Designing a nanobody against a bacterial N-acetyltransferase

This site on a bacterial N-acetyltransferase poses a mixed chemical problem. A glycine-rich loop offers mostly backbone, nearby leucines offer nonpolar surface, and the helices carry both positive and negative charges. A binder has to fit these surfaces while making up for the water it strips from their polar groups.

Target sequence: MSNEGLEIRHHDEGSQGEYRAHLSNSDKIGRLTWKKRGENVRVADHTLVPKEIGGRGIAAALVDALIKDARQEGFKIVPQCSYVEKKFDEHPEWSDLRAL

Starting nanobody sequence: EVQLVESGGGLVQPGGSLRLSCAASGFKISEPAMSWVRQAPGKGLEWIGRIYFYGKIEYNPSLKSLVTISRDNSKNTLYLQMNSLRAEDTATYYCARIGDYQGPDGIGELEYWGQGTTVTVSS

The predicted pose of the binder on its target:
Amino acid sequence: MSNEGLEIRHHDEGSQGEYRAHLSNSDKIGRLTWKKRGENVRVADHTLVPKEIGGRGIAAALVDALIKDARQEGFKIVPQCSYVEKKFDEHPEWSDLRAL
Amino acid sequence: EVQLVESGGGLVQPGGSLRLSCAASGFKISEPAMSWVRQAPGKGLEWIGRIYFYGKIEYNPSLKSLVTISRDNSKNTLYLQMNSLRAEDTATYYCARIGDYQGPDGIGELEYWGQGTTVTVSS
Repeated sequence: MSNEGLEIRHHDEGSQGEYRAHLSNSDKIGRLTWKKRGENVRVADHTLVPKEIGGRGIAAALVDALIKDARQEGFKIVPQCSYVEKKFDEHPEWSDLRAL
Repeated sequence: EVQLVESGGGLVQPGGSLRLSCAASGFKISEPAMSWVRQAPGKGLEWIGRIYFYGKIEYNPSLKSLVTISRDNSKNTLYLQMNSLRAEDTATYYCARIGDYQGPDGIGELEYWGQGTTVTVSS
């Protein structure tokens, strides 16, 4: 996802992966990592945004990219990362994507 | 110096509407994520909604039908439009600048917030 100088790139290694947030005006990168559990579940385990690019909503954009892929590809998400869990609590419309 | 000054509160009848303003100084309102929160008498803080630097707005789902957040970059001002107000919307309303985080979970906190503006909804 690219918007207003922000681009989300996804690095998928099959059994694990990471979404990377790139800014046009910084070499710092936000990251959201996941690990596969079974065939159709991603465990979202870490969200990391360097403080130099903080306070802008980059972590939220990383979660949005994960949610978009879950809708398109048909997997469910375990929000092991507390940030991702909070976003699920804020978005009841995502409840069908949540795994235990 | 970072300052946030809320205004526009007052007494309003149930079913009424009110627009709150948050004038920012010491930074451009469009650069950080910004938030509206409220505190009803005797209650804790309740998140209303937030706007990110890339323009996306997210609302507390329990309040989404009642509120609209906007900003005017030329006036360096954030707004909260509230409609169909009810007695339970009586609260002090604050705007805030959200910090972002380093660490495993990327946790955000309210970095700066104002004195608040009080809204009373009374029939």

Every structure and binding effect here is a computational prediction, not a measurement. Numbering is sequential along each chain and follows no antibody scheme. Each mutant is compared with the template, the best design so far, and all edits are to the binder.

1. Q: Imagine a mutant that differs from the template only by E58S, in CDR2. How does its affinity compare? A: Its predicted affinity is lower. Binder Glu58 forms a salt bridge with target Lys87 and hydrogen-bonds to and rests against His91, although the target's acidic Asp64 and Glu90 lie close. The mutant has no reliable pose, but a short, neutral serine presumably gives up more attraction than it relieves repulsion.

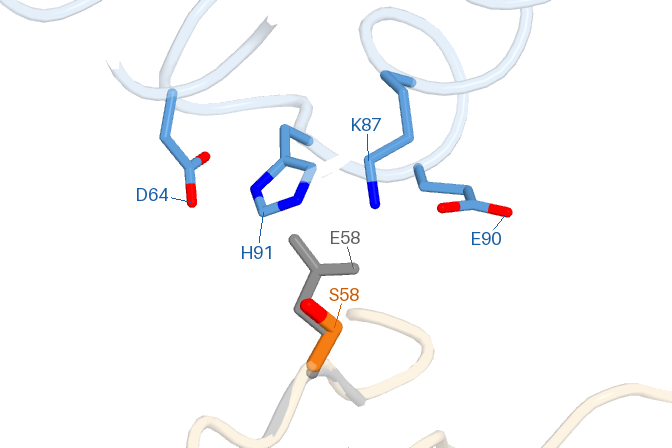
E58S, with the old side chain gray, the new one orange, and target Asp64, Lys87, Glu90 and His91 blue. Only one of the repeated predictions is pictured each time, with dashes for its possible hydrogen bonds; the text counts only contacts that most of the models share.

2. Q: Is Y54F, in CDR2, a stronger or a weaker binder than the template? A: A weaker one, as predicted. Binder Tyr54 lies against target Glu4, Leu6, Gly57 and Ala61, and hydrogen-bonds to the backbone of Gly57 and Ala61. The mutant cannot be placed with confidence. Since phenylalanine lacks only the hydroxyl, that group's bonding probably matters.

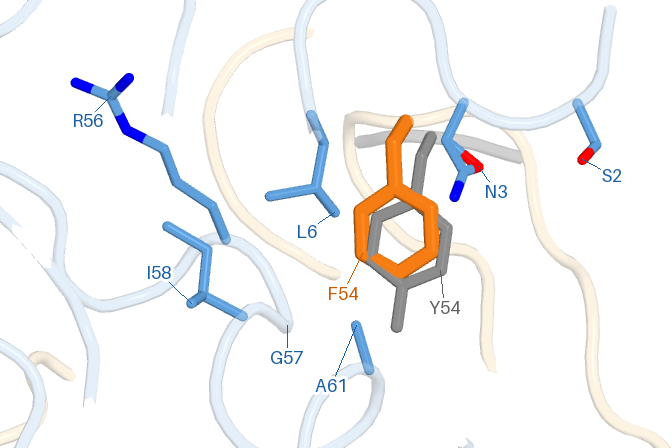
Y54F beside target Leu6, Gly57 and Ala61.

3. Q: True or false: E31D, Y52F and G106S together favor binding. A: False; they are predicted to disfavor it greatly. Binder Tyr52, in CDR2, sits on target Gly57 and Ala60 and hydrogen-bonds to Lys87, while binder Glu31 in CDR1 and Gly106 in CDR3 only graze the target. Losing the tyrosine hydroxyl is a plausible cause, but no dependable pose emerges and the edits are not separated.

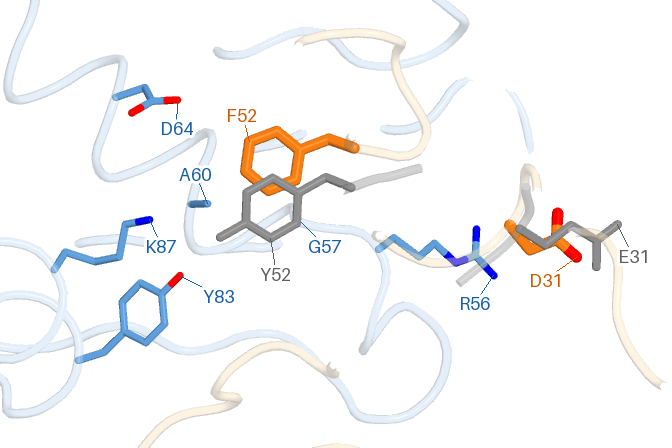
Y52F and E31D near target Arg56, Gly57, Ala60 and Lys87.

4. Q: Suppose the only edit is D100Y, in CDR3. What happens to affinity? A: Predicted affinity rises, and this mutant becomes the template. The edit trades a charge for an aromatic ring, but neither residue holds a steady contact with the target in this comparison, so the contacts do not explain the gain.

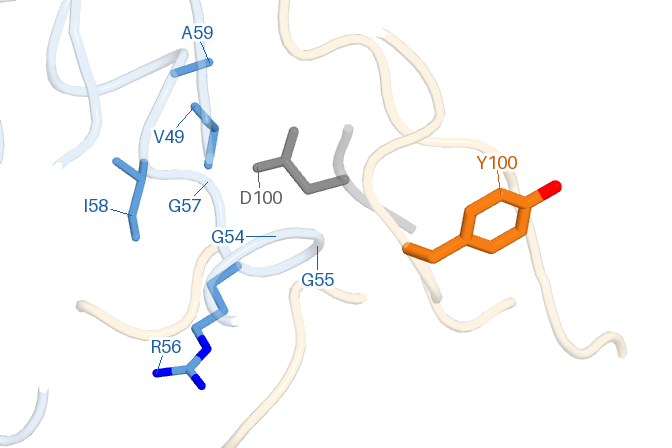
D100Y with target Val49, Gly55 and Arg56.

5. Q: Does E58D make a stronger or a weaker binder? A: A stronger one by prediction, and the edit is kept. Binder Asp58 retains the salt bridge to target Lys87 and the hydrogen bond to His91. It remains near target Glu90 but is no longer close to Asp64. Shortening the side chain by one carbon seems to ease repulsion while preserving the useful charge that serine lacks.

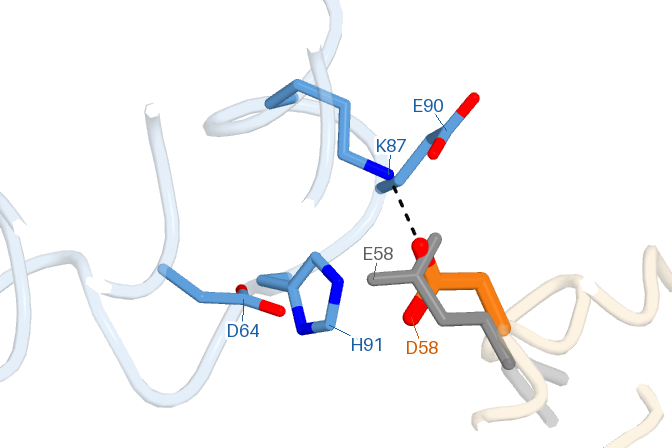
E58D among target Asp64, Lys87, Glu90 and His91.

6. Q: True or false: combining P32Y, Y100D and Q102D favors binding. A: True, as computed, and this becomes the template, with aspartate back at position 100. Binder Tyr32, in CDR1, brushes target Gly54 as well as the Gly55 and Arg56 that proline reaches. In CDR3, position 100 loses a light touch on target Gly55, and position 102 stops resting on target Gly57, Ala59 and Tyr83. Binder Tyr54 also leaves target Glu4. These changes, mostly losses, do not explain the gain, and no single edit can take the credit.

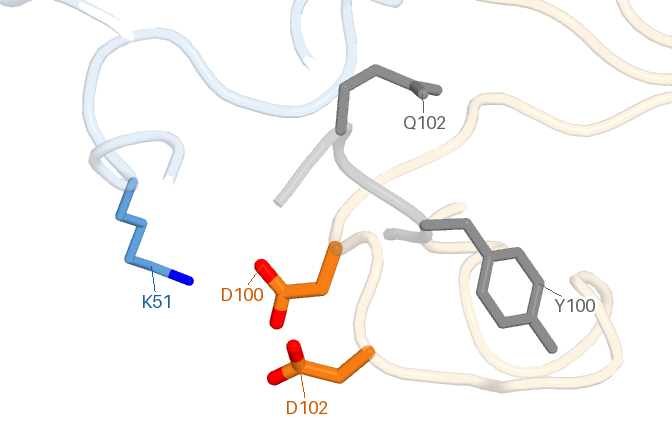
Q102D and Y100D with target Lys51.

7. Q: Picture the template with just Y101A, in CDR3. How does affinity compare? A: It is predicted to be roughly unchanged, and the template stays. Binder Tyr101 leans on target Tyr83, whereas alanine makes no lasting contact. That aromatic contact apparently contributes little overall.

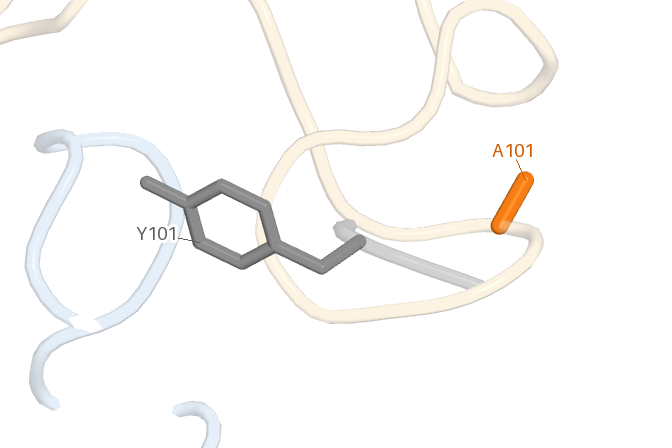
Y101A, with no target residue close enough to be drawn.

8. Q: Which describes the mutant with R50V and E109M, stronger or weaker? A: Weaker in predicted binding. Binder Arg50, in CDR2, forms a salt bridge with target Glu90 despite the nearby positive charge of target Lys87, and valine engages neither. Binder position 109, in CDR3, has no steady contact before or after, so the lost bridge is the likelier cause, though it is not isolated.

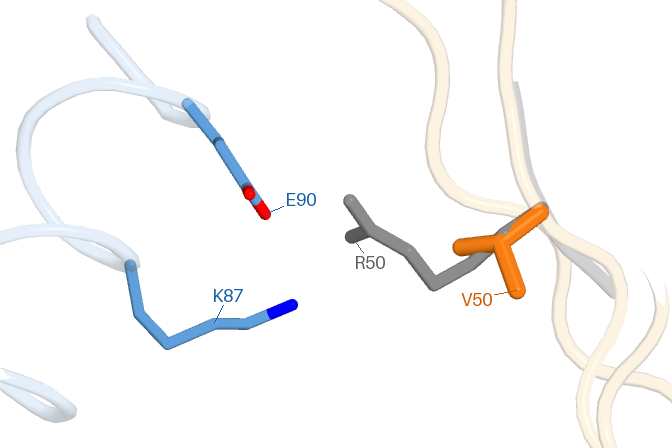
R50V with target Lys87 and Glu90.

9. Q: True or false: Y52M, Y54N and Y101F together favor binding. A: False; modelled binding is far weaker, and the pose shifts. Binder Met52 keeps target Gly57 but loses Ala60 and the bond to Lys87. Binder Asn54 only skims the target's N-terminus, giving up the tyrosine's packing and backbone bonds, and binder Arg50 and Lys56 lose their salt bridges. Binder Phe101 still meets target Tyr83, and new contacts appear, including backbone bonds from binder Phe101 and Trp47 to target Val49 and Glu90 respectively. They apparently cannot make up for the disrupted CDR2.

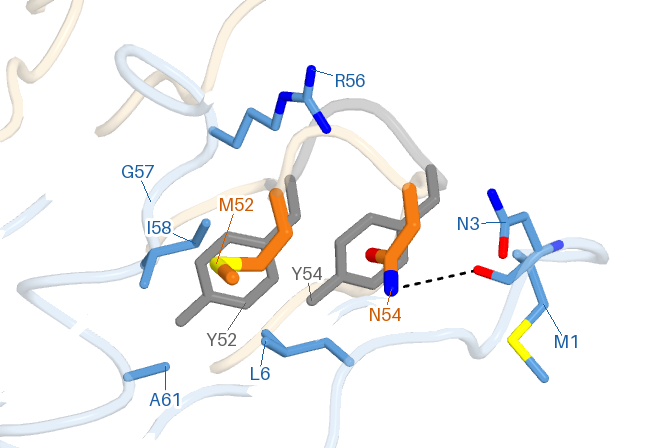
Y54N and Y52M with target Met1, Asn3, Leu6, Gly57 and Ala61.

10. Q: Imagine Y54F alone on the present template. Where does affinity go? A: Far lower, by prediction. Binder Tyr54 still bonds to the backbone of target Gly57 and Ala61, and the phenylalanine mutant again has no trustworthy pose. A loss in both backgrounds strengthens the inference that the ring alone is not enough.

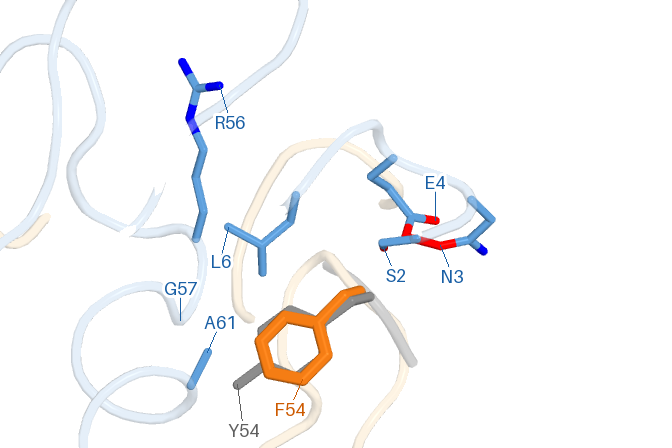
Y54F laid onto the template's pose, near target Leu6, Gly57 and Ala61.

11. Q: Is R50D stronger or weaker than the template? A: It is expected to bind more weakly. Binder Asp50 makes no steady contact, so the bridge to target Glu90 is gone. An acid might seem suited to target Lys87, but aspartate is probably too short to reach it. As with valine, the result suggests that arginine's length and charge are useful.

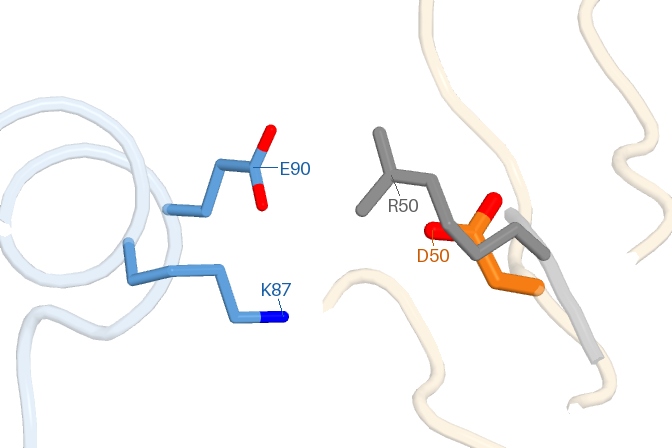
R50D with target Lys87 and Glu90.

12. Q: True or false: Y52D, Y101E and E111D jointly favor binding. A: False; a large loss is predicted, with no settled pose. The edits put acids where binder Tyr52 meets target Gly57, Ala60 and Lys87 and where binder Tyr101 meets target Tyr83. Binder Glu111, in CDR3, has no steady contact to lose. Since position 101 tolerates alanine, suspicion falls on Y52D, although a new charge at 101 could also hurt.

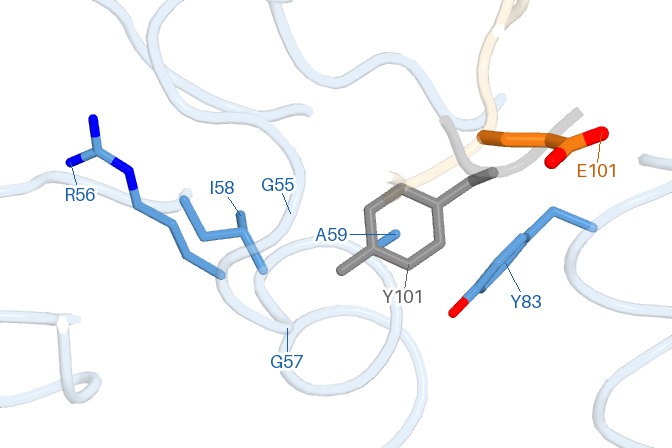
Y101E near target Gly55, Gly57, Ala59 and Tyr83.

13. Q: If D58Y is the sole edit, how does affinity compare? A: Computed affinity is much lower. Binder Asp58 pairs with target Lys87 and His91, and tyrosine removes the charge while adding bulk. Its placement is uncertain, but together with serine and glutamate it suggests that this position suits a compact acid.

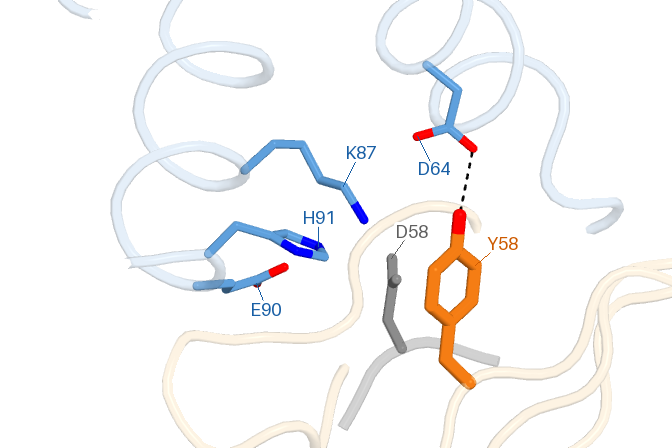
D58Y among target Asp64, Lys87, Glu90 and His91.

14. Q: Do I98A and Y101F, both in CDR3, give a stronger or a weaker binder? A: A stronger one in the prediction, and both edits are carried forward. Binder Ala98 settles against target Gly55, which isoleucine only grazes. Binder position 101 leaves target Tyr83 and lightly touches Gly55 too. A smaller residue at 98 may let the target's loop come closer, but neither edit is tested alone.

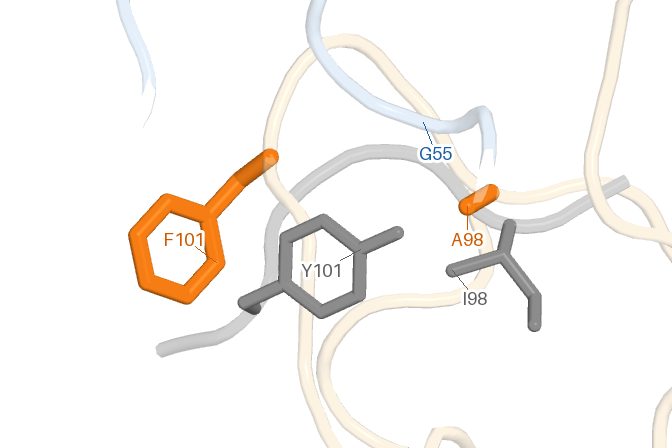
Y101F and I98A with target Gly55.

15. Q: True or false: R50G, D102R and D105T together favor binding. A: False; they are predicted to weaken it sharply. The template has salt bridges from binder Arg50 to target Glu90 and from binder Asp105, in CDR3, to target Lys86, while binder Asp102 just brushes target Val49. The mutant has no reliable pose. Glycine and threonine cannot form those bridges, which plausibly contributes, though each edit's share is unknown.

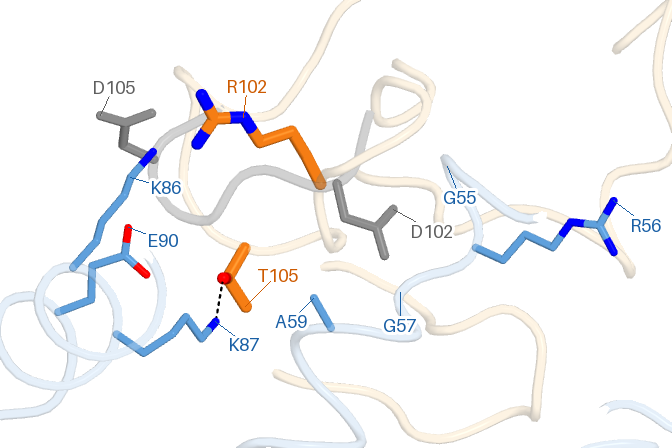
D102R and D105T with target Gly55, Lys86, Lys87 and Glu90.

16. Q: Consider a mutant with Y54L and F101Y. How does its affinity compare? A: It is predicted to be far lower, and the pose is unresolved. Leucine is nonpolar, but lacks the ring and hydroxyl that binder Tyr54 presents to target Leu6, Gly57 and Ala61. Binder Phe101 has only a glancing contact with target Gly55, so position 54 is the more likely source of the loss.

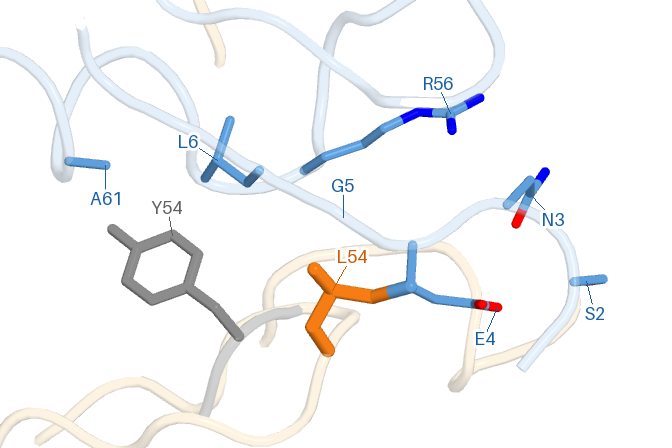
Y54L near target Leu6, Arg56 and Ala61.

17. Q: Is D100S a stronger or a weaker binder? A: Neither; predicted binding is about equal, and the template stays. Binder Asp100 now rests against target Lys51, and serine does the same. That contact does not appear to need a negative charge.

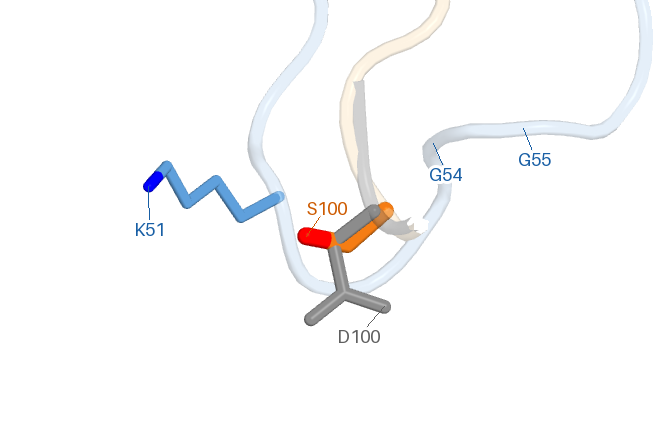
D100S beside target Lys51, Gly54 and Gly55.

18. Q: True or false: F53V, in CDR2, favors binding. A: False; computed binding falls steeply. Binder Phe53 nestles against target Leu6, Leu23 and Arg56, and its backbone hydrogen-bonds to that of Arg56. The mutant cannot be confidently positioned, but valine is probably too small to cover the surface that the ring spans.

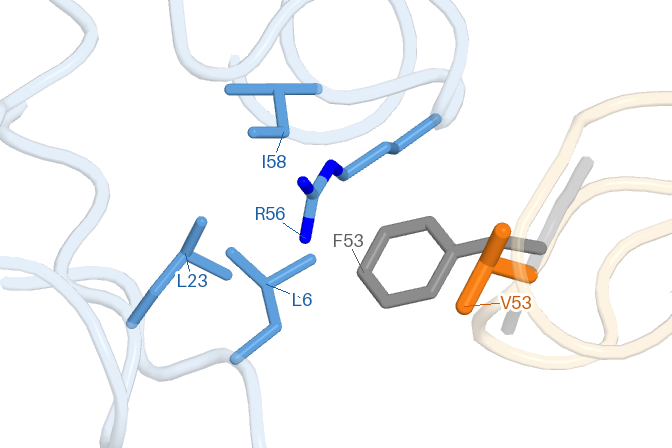
F53V among target Leu6, Leu23, Arg56 and Ile58.

19. Q: Imagine F53G together with Y54R. What happens to affinity? A: Predicted affinity drops greatly, and no credible pose is found. Glycine removes the binder ring that meets target Leu6 and Leu23, while arginine puts a flexible, charged chain where tyrosine fits against target Gly57 and Ala61. Both positions are sensitive to single edits, so both may contribute.

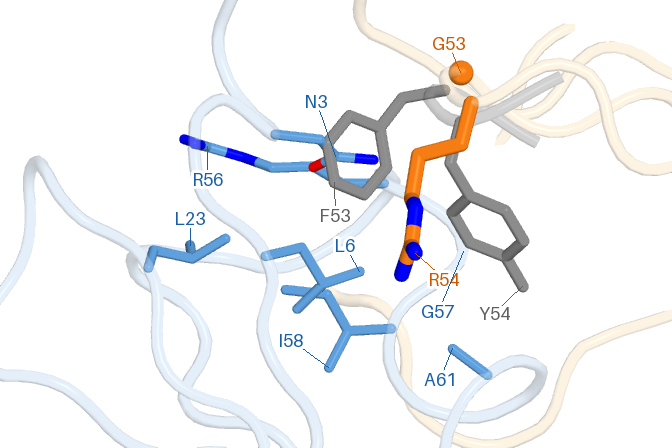
Y54R and F53G near target Leu6, Leu23, Gly57 and Ala61.

The best design overall is mutant 14, which differs from the start by P32Y, E58D, I98A, Y101F and Q102D. It is predicted to bind far better than the start, and its interface is modelled with confidence.

Final sequence: EVQLVESGGGLVQPGGSLRLSCAASGFKISEYAMSWVRQAPGKGLEWIGRIYFYGKIDYNPSLKSLVTISRDNSKNTLYLQMNSLRAEDTATYYCARAGDFDGPDGIGELEYWGQGTTVTVSS

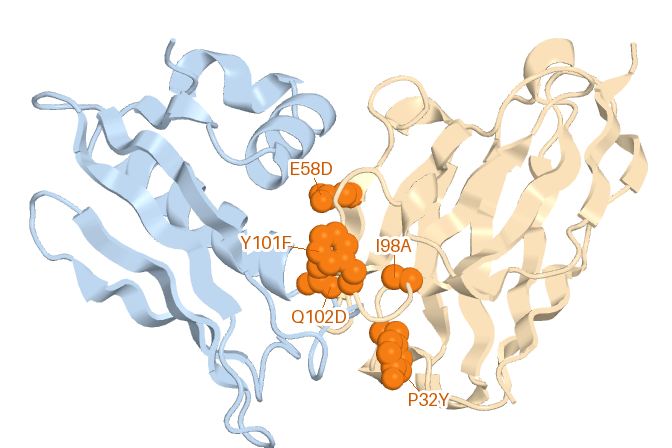
The final complex, with the target pale blue, the binder pale orange and the side chains that differ from the start as orange spheres.

The predictions favor an interface carried by the binder's CDR2. They call for a large nonpolar ring, Phe53, against target Leu6 and Leu23, and for Tyr54 with its hydroxyl against the backbone of target Gly57 and Ala61. Binder Tyr52, bonding to target Lys87, also appears important, although it is only ever edited alongside other positions. Around these rings, the predictions favor a short acid at binder position 58 for target Lys87 and His91, and arginine at 50 for target Glu90. Salt bridges from binder Lys56 and Asp105 to target Asp64 and Lys86 respectively are present but not tested alone.

In CDR3, the predictions favor Ala98 and Phe101 as a pair beside the target's glycine-rich loop, and they tolerate serine at 100 or, in an earlier template, alanine at 101. They argue against shrinking the CDR2 aromatics, removing their hydroxyls, or giving up the charges at binder positions 50 and 58.